A nanobody against a Chitinophagaceae ribonuclease P protein

This site asks a binder to cover a hydrophobic patch, where a helix meets a sheet, while accommodating the basic side chains and exposed backbone around it. Polar groups that lose their water on binding generally need a new partner in return. The target is the ribonuclease P protein component from Chitinophagaceae, and the binder is a nanobody. All structures and binding outcomes here are computational estimates, and none has been measured.

Target sequence: MDTTKRYCFKKNEKIKSRKAIEHLFKSGNQFSNFPFKILWSLNETTPSCLQTGFAVSSKHFKKAVERNRIKRLMREAYRLQKNELKNQLIKNNKQLSVFFIYIGNELPKYNFIFEKTGNVLKRLLKILNDQQLNENN

Starting nanobody: QVQLVESGGGLVQAGGSLRLSCAASGSTSSINRMGWYRQAPGKERELVAAILLEVGFTYYADSVKGRFTISRDNAKNTVYLQMNSLKPEDTAVYYCAANLGSGVFDYWGQGTQVTVSS

Computed backbone of the complex, before any changes:
């Protein structure tokens, strides 16, 4: 085992593991921040990393092309805003898995998705920072 | 308090279908997530399907994807597992489970036996 490689590589920042997705549905924490439902799990295991997945509820979007369009907007908004959270996870030796589920009933404009994704990431950063403060007390 | 009662199990030939029901009662407005687990003899209990009740988003284990469908009725307090194209390896006790908040499933039914003969 090589513990000197404690950080995720860029390609490994997507939730692709069957076990990671299953874990989020078995025991993940959740909150809502319209238009998103968020499942998340924070662990102290190595390596430190931020892993994300994206889905669109088929309740309002039956066509795969529409769901894939929304997922592309979410991934781009996330990519542009993820670095502060990622850097804090590395600093704190934490692993965070996050699953973004779009639950809006309309095709969103990118600016709306960008703002709301930013709000989710700020909320996750606050959760991480609050947990770190409790651990230092 | 939440109580979960499963029904619909039984014996079926391979290739057949069954529909399991899980009725929740008690303080049901707080339920966030419901799921179906199964446990075959000599194996650990495994998550088969789950639904996030508020949003209707579903999860399926790879072994059942395309064959099983989790759904809920309009009253929100009953979930179903429609099991199609059943295989002998689907033989297990199936348990309904519910979560009222974040974290693990807190409430469990007594289980219902599903037996798929070859």
């Amino acid at each position: 085992m090589d513990t000197t490689k404690r950080y995720c590589f860029k390609k490994n920042e997507k939730i692709k593991s069957r076990k990671a997705i299953e874990h989020l549905f078995k025991s993940g924490n959740q909150f809502s921040n319209f238009p998103f439902k968020i499942l998340w799990s924070l662990n102290e295991t190595t390596p430190s990393c931020l892993q994300t997945g994206f889905a669109v509820s088929s309740k309002h979007f039956k066509k795969a092309v529409e769901r894939n369009r929304i997922k592309r907007l979410m991934r781009e908004a996330y990519r542009l805003q993820k670095n502060e959270l990622k850097n804090q996870l590395i600093k704190n030796n934490k692993q965070l898995s996050v699953f973004f589920i779009y639950i809006g009933n309309e095709l969103p404009k990118y600016n709306f998705i960008f703002e709301k994704t930013g709000n989710v990431l700020k909320r996750l950063l606050k959760i991480l920072n609050d947990q770190q403060l409790n651990e230092n007390n | 308090q939440v109580q979960l009662v499963e029904s619909g199990g039984g014996l079926v030939q391979a290739g057949g279908s069954l529909r399991l029901s899980c009725a929740a009662s008690g303080s049901t407005s707080s339920i966030n997530r419901m799921g179906w687990y199964r446990q075959a003899p000599g194996k650990e209990r495994e998550l088969v399907a789950a639904i996030l009740l508020e949003v209707g988003f579903t999860y399926y284990a790879d072994s059942v994807k395309g064959r099983f469908t989790i759904s809920r009725d309009n009253a929100k307090n009953t979930v179903y597992l429609q099991m199609n194209s059943l295989k002998p390896e689907d033989t297990a006790v199936y348990y309904c489970a519910a979560n009222l908040g974040s974290g693990v499933f807190d409430y469990w039914g007594q289980g219902t036996q599903v037996t798929v003969s070859s």

Residues are numbered sequentially along each chain, without an antibody numbering scheme. In the starting model, the binder's CDR2 covers the patch around target Phe25, while CDR1 and CDR3 meet the stretch running from there to target Gln30. Each mutant is made from, and compared with, the best design so far, called the template.

Changing binder phenylalanine 57 to tryptophan, in CDR2, gives a mutant predicted to bind worse. The phenylalanine lies against target Phe25, Ala55, Phe99 and Ile101, whereas tryptophan keeps only Phe99. Other contacts shift as well: binder Glu54 replaces Val55 against target Ile103, and binder Asn32 and Ala50 settle against target Gln30 and Phe25, respectively. The larger ring probably fits the patch poorly and displaces its neighbours.

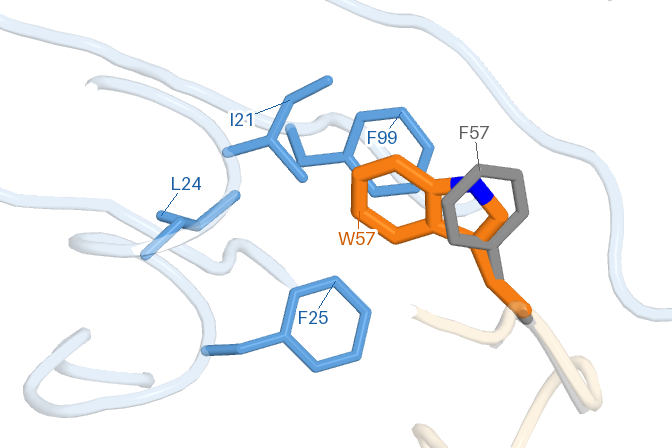
Phenylalanine 57 to tryptophan, with the old binder laid onto the new pose, the old side chain in gray, the new one in orange, and target Ile21, Leu24, Phe25 and Phe99 in blue. Only one of the repeated predictions is pictured each time, with dashes for its possible hydrogen bonds; the description keeps to bonds found in a majority of the models.

In CDR3, valine 104 to proline is predicted to be tolerated, with no gain, so the template stays as it is. Both residues rest against target Ser27. Proline restricts the backbone and removes its amide hydrogen, which the loop apparently can accept at this point.

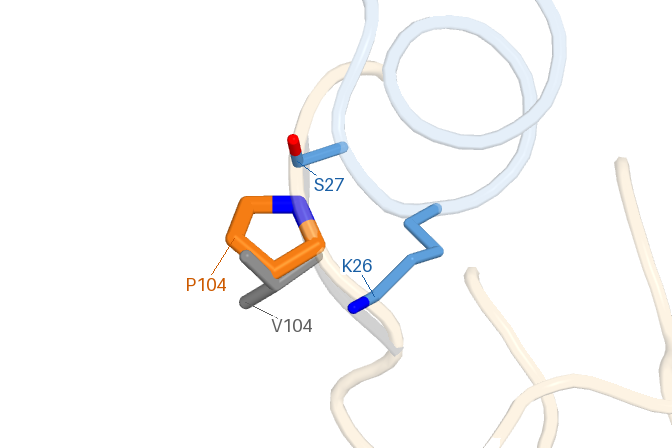
Valine 104 to proline, beside target Lys26 and Ser27.

With serine 102 to alanine, also in CDR3, the modelled interface deteriorates sharply. Serine sits against target Asn29 and hydrogen bonds to the backbone of target Gln30. Alanine lacks the hydroxyl and only grazes Asn29, suggesting that a polar group here helps secure the loop to the target strand.

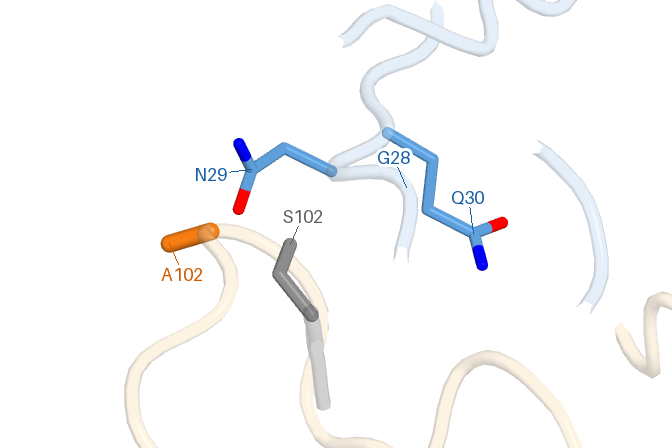
Serine 102 to alanine, with target Gly28, Asn29 and Gln30.

The CDR2 edit valine 55 to isoleucine leaves the modelled interface about as good as before. Valine touches target Ile103, and the longer isoleucine also reaches target Lys37 and Ile101, while binder Ala50 closes against target Phe25. The added contact brings no clear predicted benefit, and valine stays.

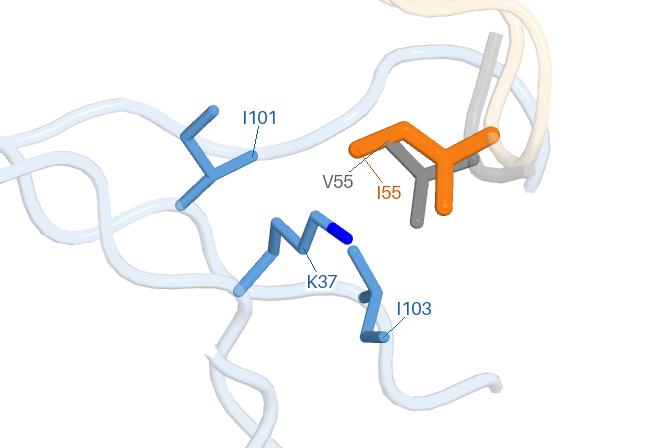
Valine 55 to isoleucine, with target Lys37, Ile101 and Ile103.

Shortening valine 104 to alanine in CDR3 is predicted to be tolerated, though it offers no advantage and is not kept. Where valine leans on target Ser27, alanine only brushes Lys26 and Ser27. Together with the proline mutant, this suggests that the side chain at 104 contributes little.

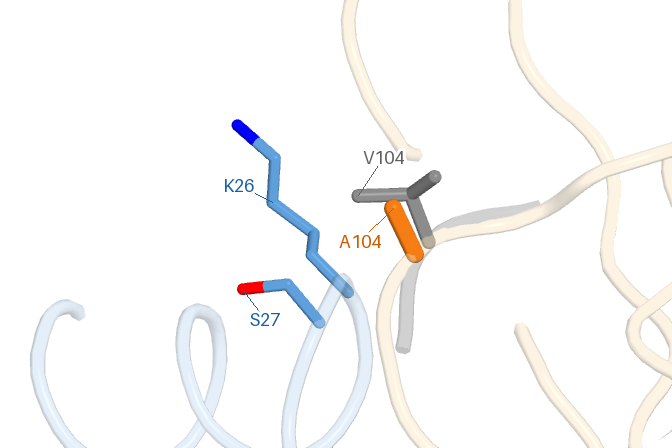
Valine 104 to alanine, near target Lys26 and Ser27.

Tyrosine 59 to serine, in CDR2, is predicted to be severely damaging. The tyrosine lies across Ile21, Glu22 and Phe25 of the target helix, and with serine the binder can no longer be placed reliably. Serine retains a hydroxyl but has neither the reach nor the broad face of the ring, so lost coverage of the helix is a likely cause.

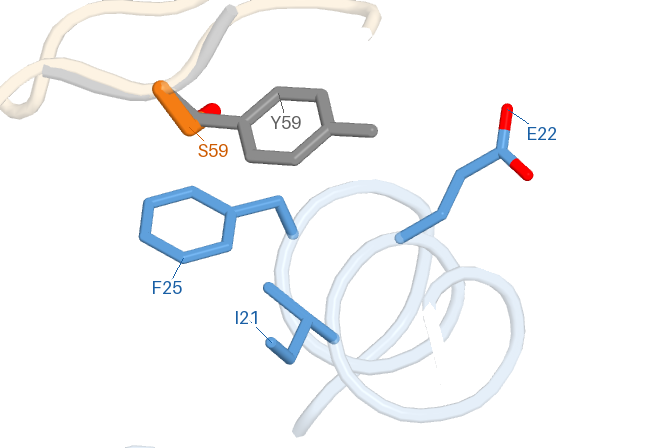
Tyrosine 59 to serine, with the mutant laid onto the template's pose beside target Ile21, Glu22 and Phe25.

The mutant carrying alanine 50 to phenylalanine in CDR2 is predicted to bind far worse. Alanine makes only glancing contact with target Phe25, and the mutant has no dependable modelled pose. Light contact need not mean spare room: a phenyl ring here probably crowds the residues already gathered around Phe25.

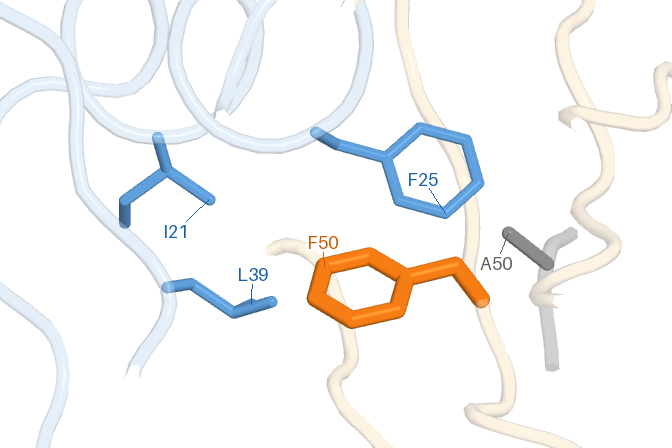
Alanine 50 to phenylalanine, with target Ile21, Phe25 and Leu39.

On changing glutamate 54 to tryptophan in CDR2, the modelled interface deteriorates greatly. Glutamate forms a salt bridge with target Lys37, whereas the mutant's position on the target is uncertain. The edit removes a complementary charge and adds a bulky ring, and either could be responsible.

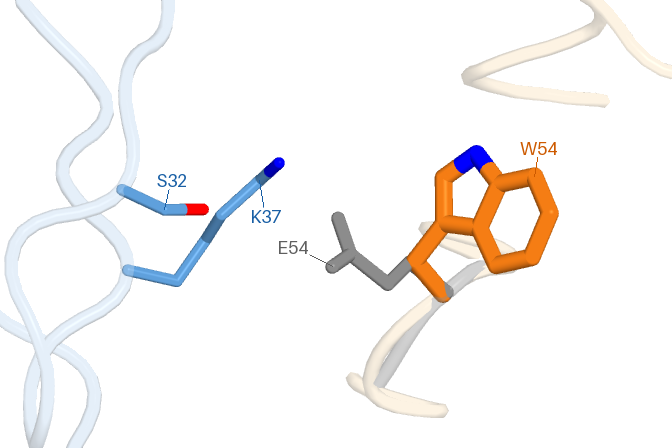
Glutamate 54 to tryptophan, with the mutant superimposed on the template's pose near target Ser32 and Lys37.

In CDR1, arginine 33 to serine is predicted to be highly damaging. Arginine hydrogen bonds to the backbone of target Phe25 and Gly28, where the helix gives way to a loop. With serine, no convincing arrangement of the complex emerges. Carbonyls at the end of a helix suit a long, positively charged donor, and serine is probably too short to reach them.

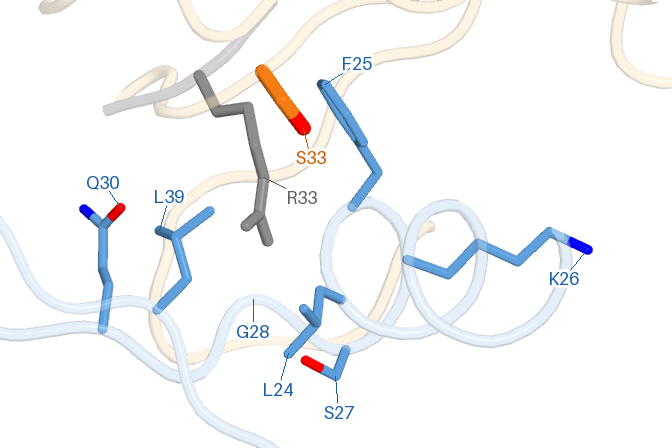
Arginine 33 to serine, with target Leu24 through Gly28, Gln30 and Leu39.

Serine 102 to asparagine in CDR3 is predicted to bind about as well as the template, which keeps its serine. Asparagine preserves both the contact with target Asn29 and the hydrogen bond to the backbone of target Gln30. Its amide appears able to stand in for the hydroxyl, as alanine's methyl group cannot.

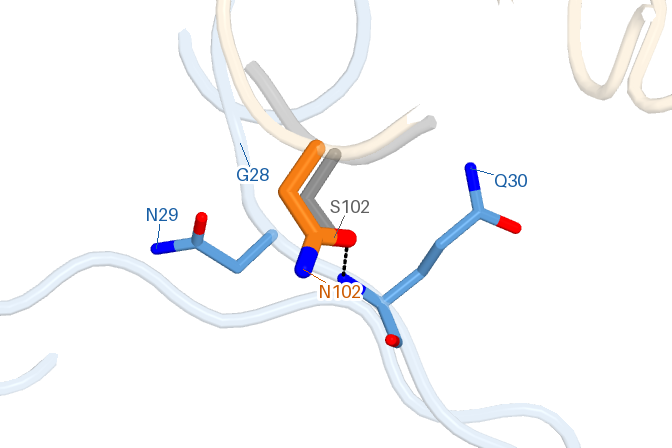
Serine 102 to asparagine, beside target Gly28, Asn29 and Gln30.

Trimming leucine 52 to valine in CDR2 gives a mutant predicted to bind much worse. Leucine nestles against target Phe25 and Leu39, but the valine mutant cannot be positioned with confidence. Both residues are hydrophobic, so the difference probably lies in shape: valine is shorter and branches closer to the backbone.

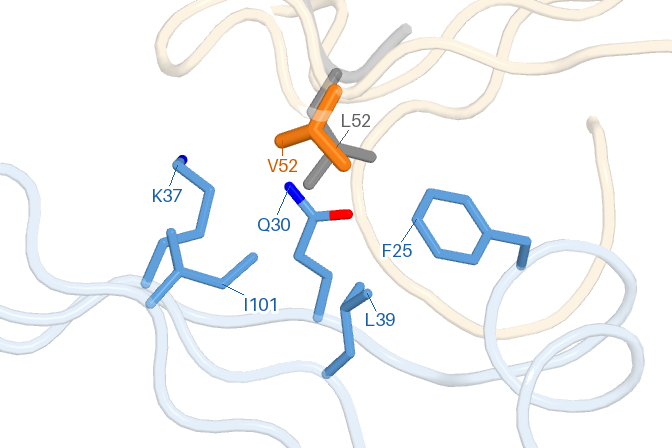
Leucine 52 to valine, among target Phe25, Gln30, Lys37, Leu39 and Ile101.

Serine 102 to threonine in CDR3 is predicted to be tolerated, without displacing the template. Threonine loses serine's bond to the target Gln30 backbone and barely reaches Asn29, but binder Arg33 gains a hydrogen bond to Gln30, which may compensate. Thus the polar residues tried at 102 all serve, although the direct backbone bond is not indispensable.

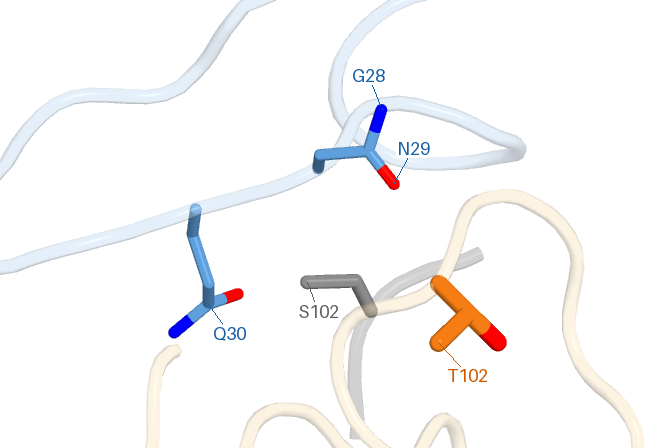
Serine 102 to threonine, next to target Gly28, Asn29 and Gln30.

With asparagine 32 to alanine in CDR1, the modelled interface improves, and this mutant becomes the template. Neither residue does more than skim target Gln30. The gains lie nearby, where binder Arg33 now hydrogen bonds to Gln30 and binder Gly101 pairs with it backbone to backbone. A smaller side chain at 32 plausibly lets CDR1 and CDR3 seat better against the strand.

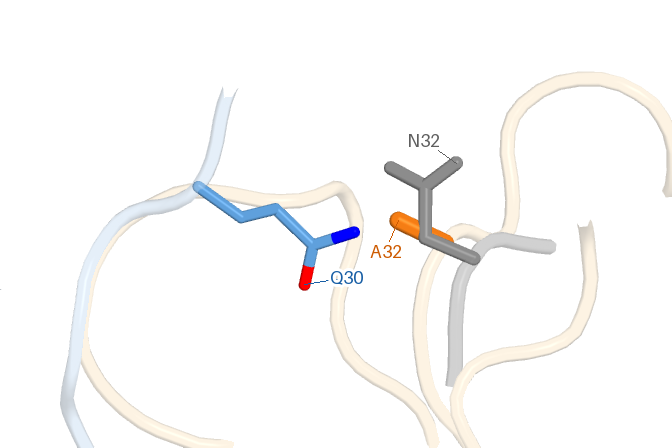
Asparagine 32 to alanine, near target Gln30.

On this template, glycine 101 to histidine in CDR3 is predicted to be very damaging. Glycine's backbone bond to target Gln30 disappears, histidine finds no lasting contact, and binder Arg33 also lets go of Gln30. Binder Ser102 resumes its starting contacts with target Asn29 and Gln30, evidently without making up the loss. The close backbone approach may leave no room for a side chain.

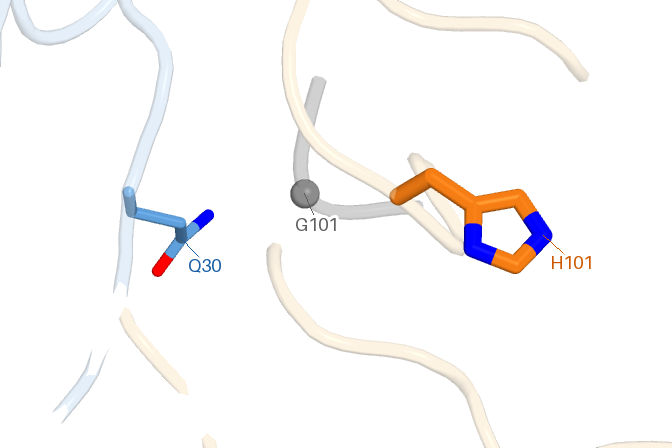
Glycine 101 to histidine, with target Gln30.

Changing glycine 103 to proline, further along CDR3, yields a mutant predicted to bind far worse. The glycine backbone hydrogen bonds to the backbone of target Gly28 and to target Asn29, while the mutant has no trustworthy placement. Proline cannot donate a backbone hydrogen bond or adopt many of glycine's conformations, which probably matters more here than at neighbouring position 104.

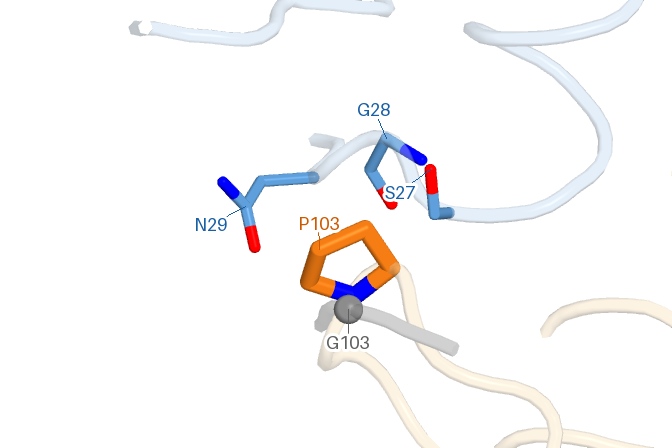
Glycine 103 to proline, with the mutant overlaid on the template's pose beside target Ser27, Gly28 and Asn29.

Aspartate 106 to glutamine in CDR3 is predicted to be advantageous and joins Ala32 in the template. Neither residue holds a consistent contact with the target, and the only change elsewhere is that framework Tyr37 of the binder loses touch with target Lys26. The contacts do not explain this gain.

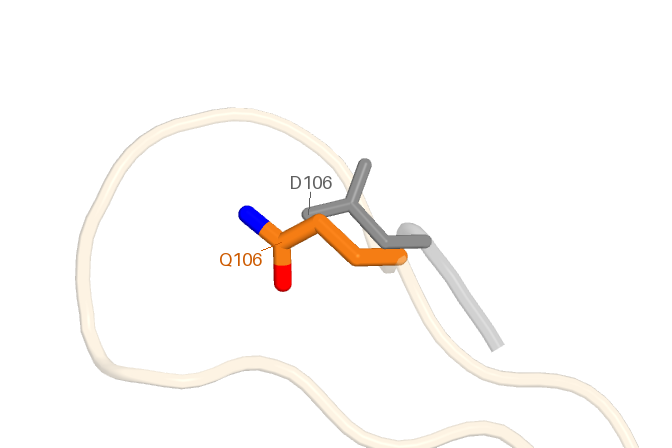
Aspartate 106 to glutamine, with no target residue close enough to be drawn.

With glycine 101 to serine in CDR3, the modelled interface deteriorates steeply. The backbone bond to target Gln30 gives way to a faint contact, and binder Arg33 again loses its bond to that residue, although binder Phe57 picks up target Ser57. Since small serine and large histidine are both costly, this position probably depends on glycine's lack of a side chain or its backbone freedom.

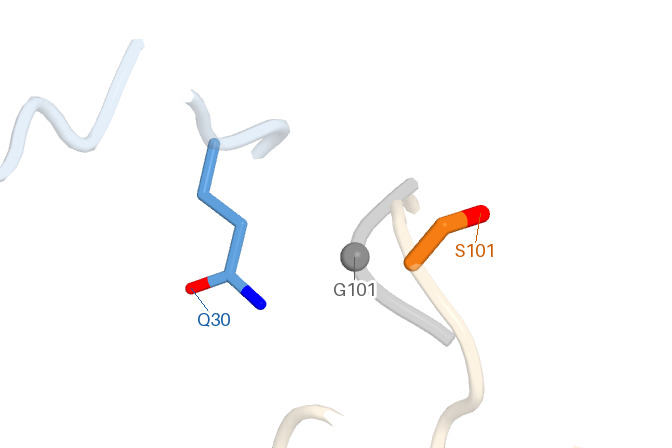
Glycine 101 to serine, beside target Gln30.

The CDR2 mutant glutamate 54 to aspartate is predicted to bind better and becomes the template. Both acids form a salt bridge with target Lys37, so the contacts alone do not account for the difference. The shorter aspartate may give up less flexibility in making the same pair. Read alongside the tryptophan mutant, this suggests a preference for a compact acid.

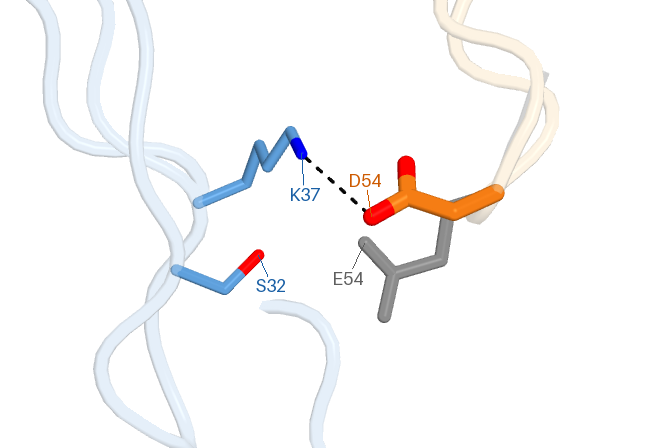
Glutamate 54 to aspartate, with target Ser32 and Lys37.

The best design overall carries asparagine 32 to alanine, glutamate 54 to aspartate and aspartate 106 to glutamine. It is predicted to bind far better than the starting nanobody, and its interface is modelled with confidence.

Final nanobody: QVQLVESGGGLVQAGGSLRLSCAASGSTSSIARMGWYRQAPGKERELVAAILLDVGFTYYADSVKGRFTISRDNAKNTVYLQMNSLKPEDTAVYYCAANLGSGVFQYWGQGTQVTVSS

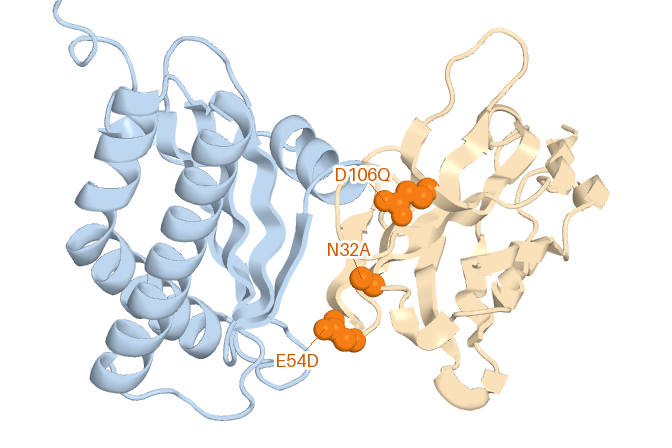
The whole final complex, with the target in pale blue, the binder in pale orange and the side chains that differ from the start as orange spheres.

The predictions favor a binder that surrounds target Phe25 with closely fitted hydrophobic side chains: leucine at 52, phenylalanine at 57 and tyrosine at 59, with a small residue at 50. At the basic rim they favor a short acid at 54 facing target Lys37. Framework Asp62 also pairs with target Arg18 in the final model, where binder Lys65 brings a like charge close, but neither binder position has been varied.

Along the target's exposed backbone, the predictions favor arginine at binder position 33 with alanine beside it at 32, glycines at 101 and 103, and a small polar residue at 102. Glutamine is preferred to aspartate at 106 for reasons that remain unclear, while 55 and 104 accept the nonpolar replacements tried. The edits to avoid are those that add bulk at 50 or 57, shorten 33, 52 or 59, trade the acid at 54 for a large ring, remove the polar group at 102, or replace either glycine that pairs with the target backbone.